# Sequence edits in a minibinder against a bacterial TfoX N-terminal domain-containing protein

The target is a bacterial TfoX N-terminal domain-containing protein.

Target sequence: MPWKKASPSLIELLEKTVVKYPCDRRFMFGSPTFFINNNMFAGVHQDTVILRLSEADRQRIYARYPDVKPFTPMAGRPMKEYAALPENIVKNAAVFGEWLGRSFDFTRSLPPKKSGRKK

Starting binder sequence: NELVDKMFQLADYLGYQLLEEIYSMDEEEEDEPETEEDAIMIELAKMVKELHRILVAYDDKHN

All structures and binding outcomes described here are computed predictions, and none has been measured experimentally.

## Mutant 1: p.Gln9Pro

Proline replaces binder Gln9, a first-helix residue that lies against target Met74 and hydrogen-bonds to the backbone of target Ala75. Predicted affinity decreases relative to the parent sequence, meaning the best design so far, and the edit is dropped. The model cannot place the mutant reliably. Proline lacks glutamine's hydrogen-bonding side chain and probably also distorts the helix.

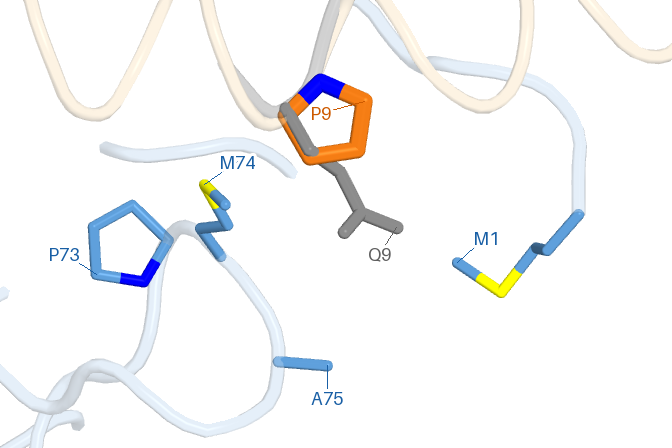
The p.Gln9Pro site, with the old side chain in gray, the new one in orange, and target Met1, Pro73, Met74 and Ala75 in blue. Each close-up shows one of several predicted models, with close polar atoms joined by dashes; the text goes by what most predictions agree on, which may be fewer bonds.

## Mutant 2: p.Gly15Ala

This edit adds a methyl group at binder Gly15, which grazes target Met28 and Phe29 from the first helix. Predicted binding is essentially unchanged, so glycine stays. Ala15 rests against both residues, but binder Leu19, Glu20 and Ile22 lose contacts with target Met28, Lys113 and Phe29, respectively, which may cancel the gain.

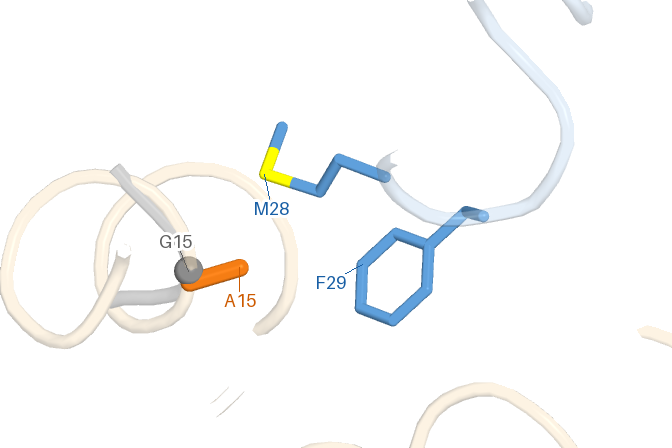
The p.Gly15Ala site beside target Met28 and Phe29.

## Mutant 3: p.Asp5Glu

Binder Asp5, in the first helix, touches target Met1 and Pro2 and hydrogen-bonds to the backbone of target Trp3. Lengthening it to glutamate leaves the ranking about level, and the edit is not kept. Glu5 touches only target Pro2, suggesting that the lost interactions contribute little.

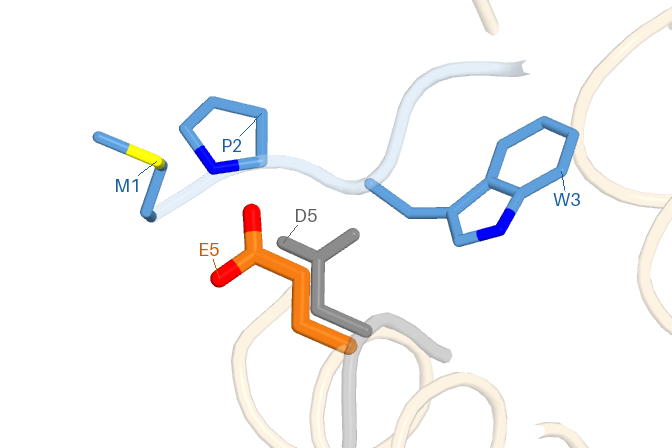
The p.Asp5Glu site with target Met1, Pro2 and Trp3.

## Mutant 4: p.Glu34Trp and p.Val48Trp

Tryptophan replaces both binder Glu34, a loop residue salt-bridged to target Lys114 and Lys119, and binder Val48, which brushes target Phe29 from the second helix. The pair is computed to be unfavorable and is discarded. No dependable binding arrangement emerges. Lost charge pairing or excess bulk could be responsible, but the edits cannot be separated.

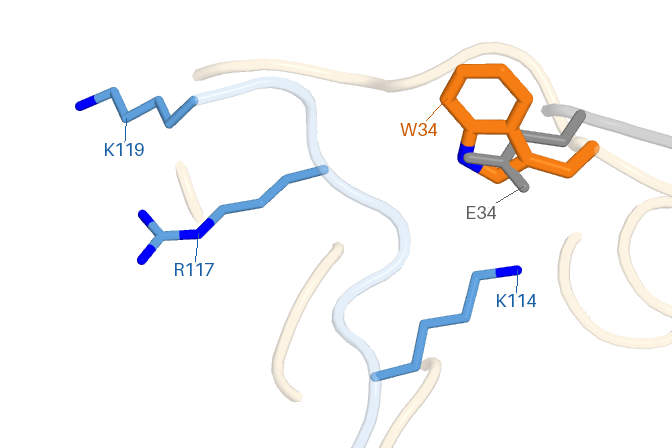
The p.Glu34Trp site with target Lys114, Arg117 and Lys119.

## Mutant 5: p.Gln17Arg

Binder Gln17, a first-helix residue in marginal contact with target Met79, becomes arginine. Predicted affinity increases greatly, and this mutant becomes the parent sequence.

Arg17 lies against target Met79, and the binder shifts on the target. Binder Tyr16 gains a hydrogen bond to the backbone of target Val44, while binder Leu19 exchanges target Met40 for Arg26 and Thr33. Binder Asp5 loses its hydrogen bond to target Trp3, and binder Glu20 its salt bridge to target Lys113. Arginine's long aliphatic stem suits a methionine neighbor, although the benefit may come as much from the overall repositioning.

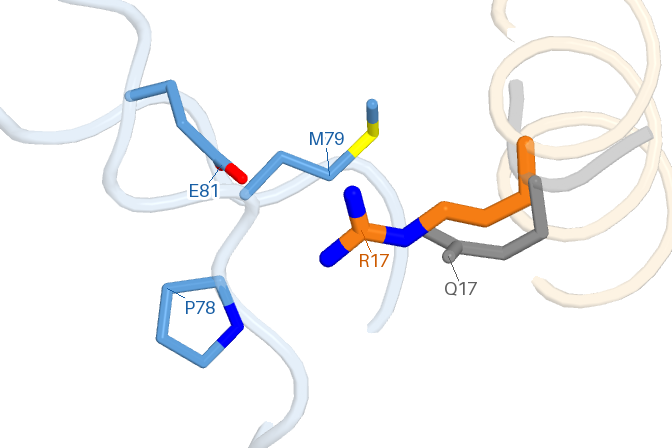
The p.Gln17Arg site with target Pro78, Met79 and Glu81.

## Mutant 6: p.Lys49Asp

Aspartate reverses the charge of binder Lys49, a second-helix residue that only skims target Phe29. The edit is predicted to diminish binding sharply and is rejected. Asp49 nevertheless contacts target Met28 and Phe29 and hydrogen-bonds to the latter's backbone. These gains do not explain the result; one possibility is that an already acidic binder tolerates the loss of this lysine poorly.

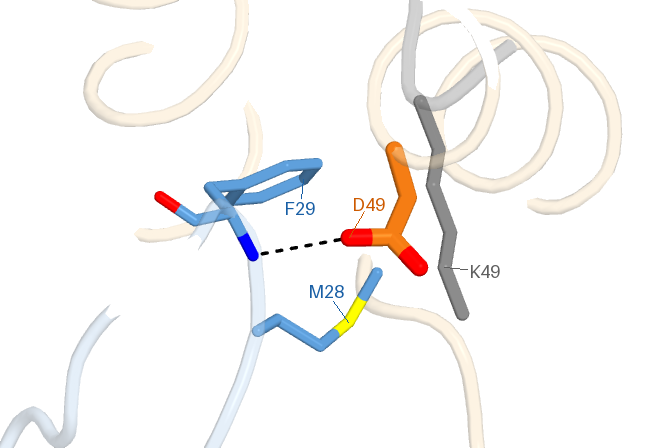
The p.Lys49Asp site beside target Met28 and Phe29.

## Mutant 7: p.Glu21Tyr

At the end of the first helix, binder Glu21 forms a salt bridge with target Lys113. With tyrosine here, the mutant ranks lower, and the parent sequence stands. Tyr21 makes only glancing contact with target Ser115 and Gly116. Among other rearrangements, binder Tyr16 loses its contacts with target Val44 and His45. The ring apparently finds no surface that compensates for the lost charge pair.

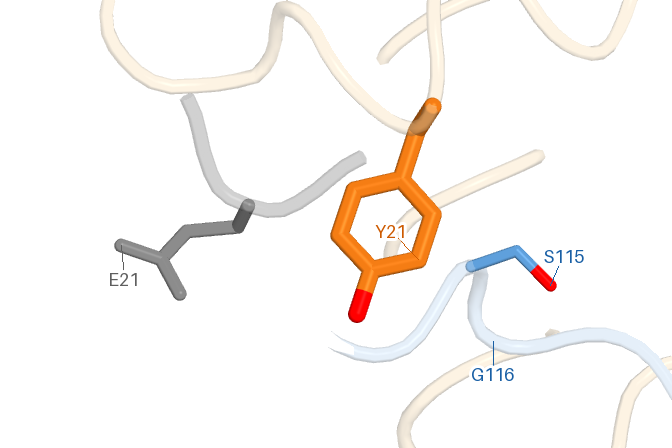
The p.Glu21Tyr site near target Ser115 and Gly116, with the old binder overlaid on the new pose.

## Mutant 8: p.Val56Tyr

Tyrosine replaces binder Val56, which sits against target Trp3 from the second helix. By the model, this mutant is far less likely to bind, and valine is retained. The complex has no reliable predicted geometry, perhaps because a large ring cannot fit where valine does.

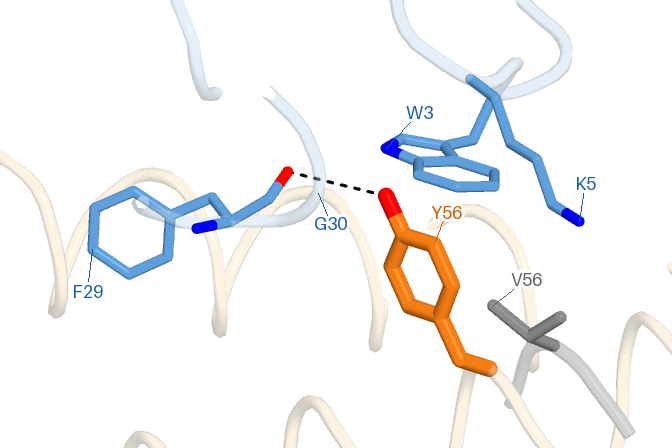
The p.Val56Tyr site with target Trp3, Lys5, Phe29 and Gly30.

## Mutant 9: p.Tyr13Met

Binder Tyr13, in the first helix, contacts target Pro73, Met74, Arg77 and Met79 and hydrogen-bonds to that arginine. Substituting methionine is computed to be about neutral, and the parent sequence is unchanged. Met13 keeps only target Met74 and Arg77, so nonpolar contact with these may be most of what the position needs.

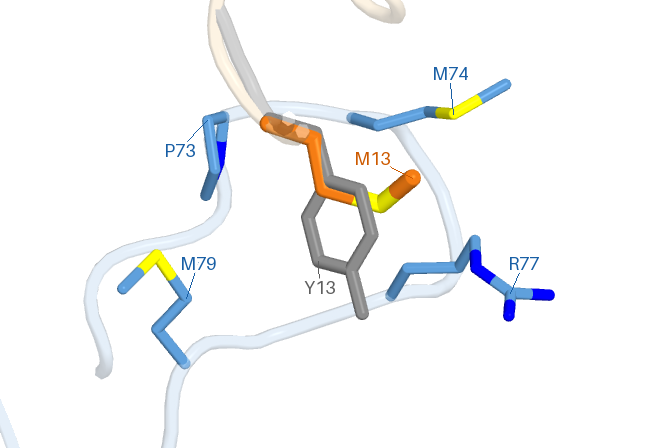
The p.Tyr13Met site with target Pro73, Met74, Arg77 and Met79.

## Mutant 10: p.Asp5Glu on the Arg17 background

Glutamate again replaces binder Asp5, which in the current parent sequence touches only target Met1. Predicted affinity holds steady, and the edit is not adopted. Glu5 meets target Pro2 instead, and binder Glu34 gains contact with target Arg117. The length of the acid at position 5 seems unimportant in either background.

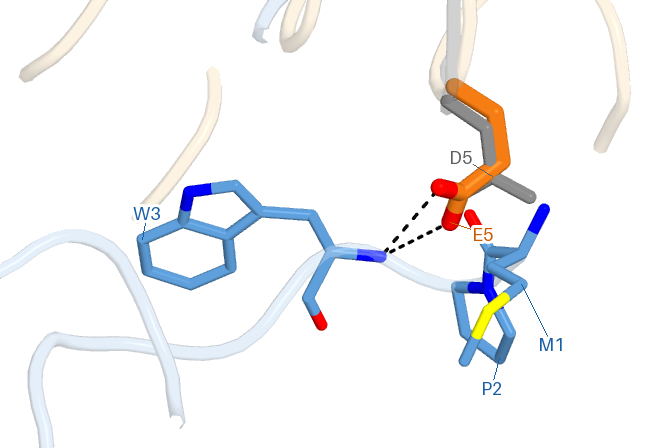
The p.Asp5Glu site alongside target Met1, Pro2 and Trp3.

## Mutant 11: p.Ile22Phe and p.Lys49Phe

Phenylalanine replaces binder Ile22, a loop residue nestled against target Phe35, Asn38 and Ser115, and binder Lys49, which lightly touches target Phe29. The mutant ranks far lower and is set aside. Phe49 rests on target Phe29, but Phe22 gives up isoleucine's partners and scarcely reaches target Gly116. Binder Tyr16 and Leu19 also lose contacts. A poor fit at position 22, removal of Lys49, or both may be responsible.

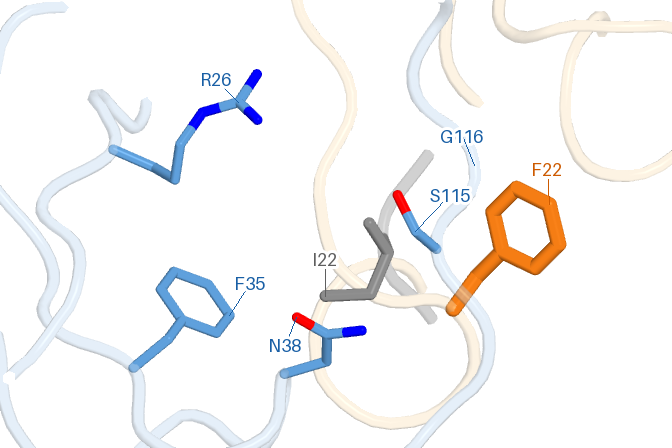
The p.Ile22Phe site with target Arg26, Phe35, Asn38, Ser115 and Gly116.

## Mutant 12: p.His52Glu

Binder His52, which leans on target Phe29 from the second helix, becomes glutamate. Predicted affinity decreases steeply, so histidine stays. The model finds no trustworthy placement for the binder. A carboxylate is probably a poor substitute for a ring beside this nonpolar side chain.

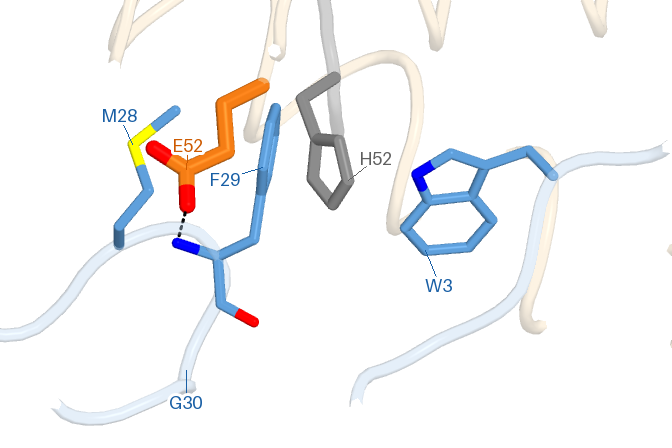
The p.His52Glu site with target Trp3, Met28, Phe29 and Gly30.

## Mutant 13: p.His52Ile

Here isoleucine replaces binder His52 beside target Phe29. The edit is computed to be strongly unfavorable and is dropped. Ile52 preserves the contact, but binder Leu19 loses target Arg26, and binder Glu20 loses its contact with target Met79 and its hydrogen bond to target Tyr82. Hydrophobicity alone seems insufficient; histidine's flat shape or polarity may help seat the binder.

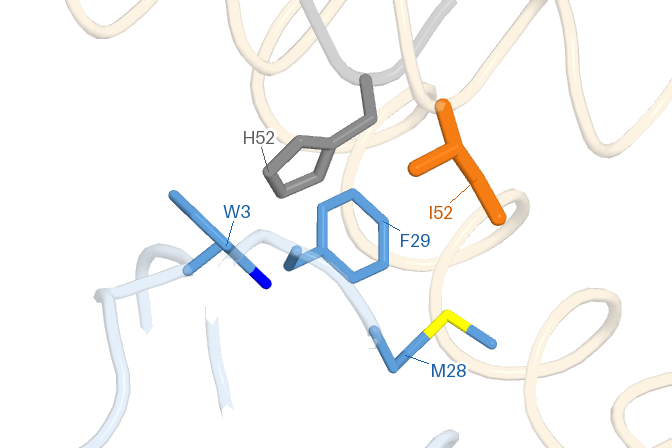
The p.His52Ile site with target Trp3, Met28 and Phe29.

## Mutant 14: p.Glu29Lys and p.Glu32Asp

Both edits fall in the binder's loop, where Glu29 grazes target Arg117 and Glu32 shares a backbone hydrogen bond with target Lys118. Together they are predicted to diminish binding greatly, and neither is kept. Binder Lys29 lies near the like-charged target Lys114, binder Asp32 has no persistent contact, and the binder shifts, losing its Glu21 salt bridge to target Lys113. Repulsion from this basic segment is plausible, though neither edit is tested alone.

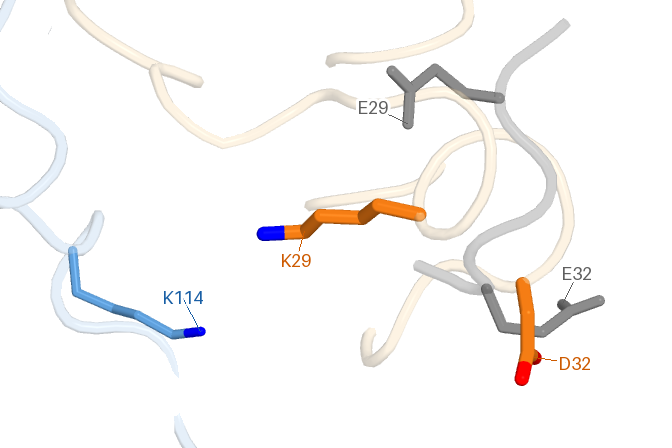
The p.Glu29Lys and p.Glu32Asp sites with target Lys114, the old binder overlaid on the new pose.

## Mutant 15: p.Glu20Asp

Aspartate shortens binder Glu20, a first-helix residue that touches target Met79 and Tyr82 and hydrogen-bonds to that tyrosine and, through its own backbone, to target Lys113. The edit is predicted to boost binding and joins Arg17 in the parent sequence.

Asp20 preserves those hydrogen bonds and adds salt bridges to target Arg52 and Lys113. Target Arg117 now engages the backbone of binder Glu21 and Ile22 and touches binder Tyr23. Since the charge is unchanged, the shorter side chain probably positions the carboxylate better among its basic partners.

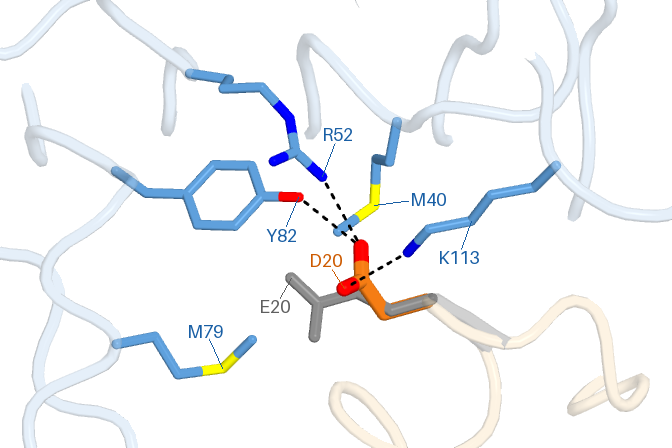
The p.Glu20Asp site with target Met40, Arg52, Met79, Tyr82 and Lys113.

## Mutant 16: p.Phe8Ile and p.Glu34Arg

Binder Phe8 meets target Trp3 from the first helix, and binder Glu34 now lies against target Gly116. With isoleucine and arginine in their respective places, the mutant is much less likely to bind, by the model, and is discarded. Ile8 still touches target Trp3, while Arg34 contacts target Lys114 and Lys118 and hydrogen-bonds to the backbone of target Ser115. Binder Glu21 loses its links to target Lys113 and Arg117. Positive charge among lysines, the missing aromatic ring, or both could account for the decline.

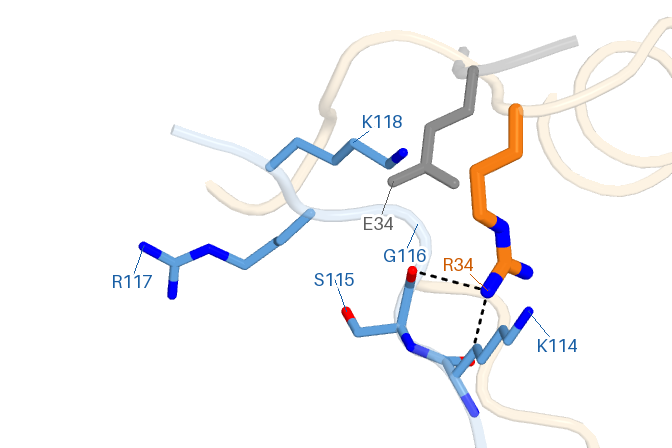
The p.Glu34Arg site with target Lys114 through Lys118.

## Mutant 17: p.Glu34Pro

Binder Glu34, next to target Gly116, is changed alone to proline. The mutant ranks much lower, and glutamate remains. Pro34 touches target Arg117, which loses its hydrogen bonds to the backbone of binder Glu21 and Ile22. A salt bridge between binder Arg17 and target Glu81 also disappears. Every replacement tried here removes an acid near basic target residues, and proline may additionally constrain the loop.

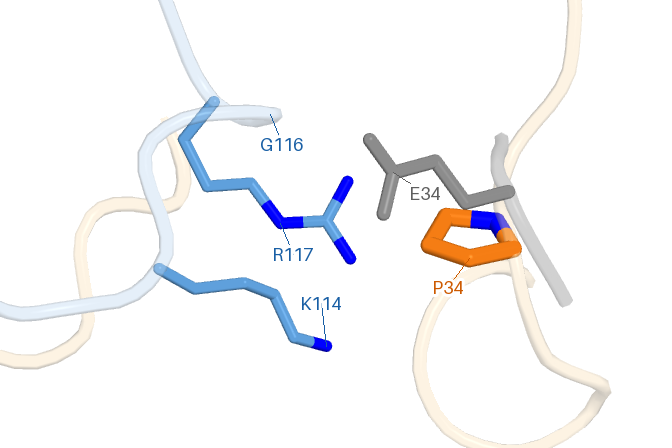
The p.Glu34Pro site with target Lys114, Gly116 and Arg117.

## Mutant 18: p.Ile22Asn and p.Met25Ile

In the binder's loop, Ile22 contacts target Arg26, Phe35 and Asn38, and its backbone hydrogen-bonds to target Arg117. Binder Met25 lies against target Met28 and Phe29, sharing a backbone hydrogen bond with the latter. With asparagine at 22 and isoleucine at 25, predicted affinity increases, and both edits are kept.

Asn22 still touches target Asn38 and hydrogen-bonds to target Arg26 and the backbone of target Lys114. Ile25 retains methionine's nonpolar contacts without the backbone bond. Binder Ala11, Asp12 and Leu19 gain contact with target Phe29, His45 and Met40, respectively, while binder Arg17 and Glu21 lose salt bridges. A small amide may suit the polar surroundings of position 22, but the benefit cannot be assigned to either edit alone.

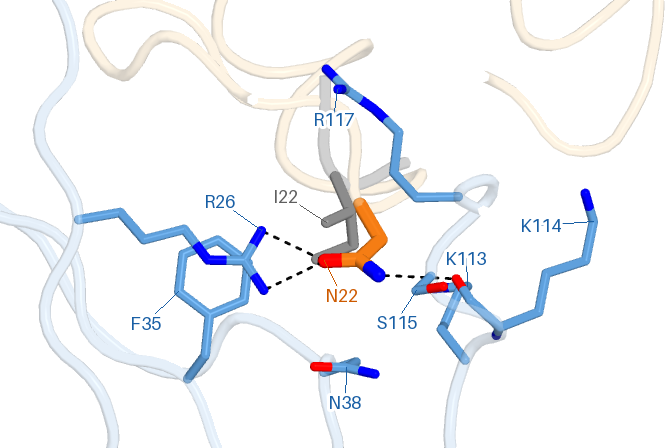
The p.Ile22Asn site with target residues including Arg26, Phe35, Asn38, Lys114 and Arg117.

## Combined edits: p.Gln17Arg, p.Glu20Asp, p.Ile22Asn and p.Met25Ile

Mutant 18 is the best design overall. It ranks far higher than the starting binder, and its interface is predicted with confidence.

Final binder sequence: NELVDKMFQLADYLGYRLLDENYSIDEEEEDEPETEEDAIMIELAKMVKELHRILVAYDDKHN

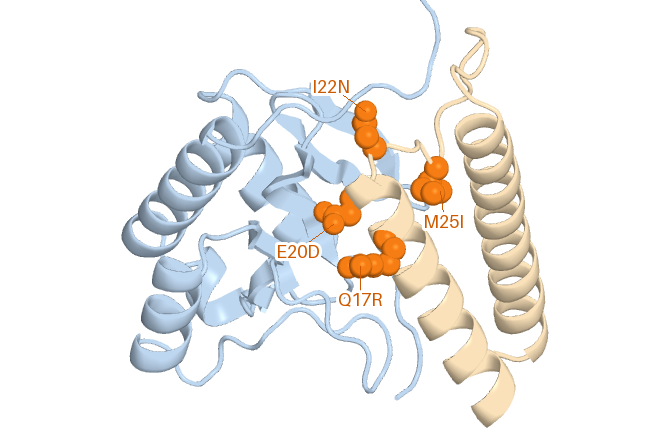
The final complex, with the target in pale blue, the binder in pale orange and side chains that differ from the start as orange spheres.

The predictions favor a first helix that presents large nonpolar side chains to a methionine-rich surface. Binder Tyr16 contacts target Met28, Met40, His45, Ile50, Phe71 and Met79, and binder Leu19 covers target Met28, Thr33, Phe35 and Met40, although neither is tested by an edit. The clearest individual gains come from arginine at binder position 17, against target Met79, and a short acid at 20, near target Arg52 and Tyr82. Binder position 5 tolerates glutamate, 13 methionine and 15 alanine.

In the binder's loop, the model favors polar Asn22 together with nonpolar Ile25, and retention of the glutamates facing the target's basic tail. In the second helix, it prefers Lys49, His52 and compact Val56 near target Phe29 and Trp3. The predictions argue against proline at binder positions 9 and 34, acids at 49 and 52, isoleucine at 52, and tyrosine at 21 or 56. Paired edits suggest, less firmly, avoiding added positive charge or bulky aromatic rings in the loop.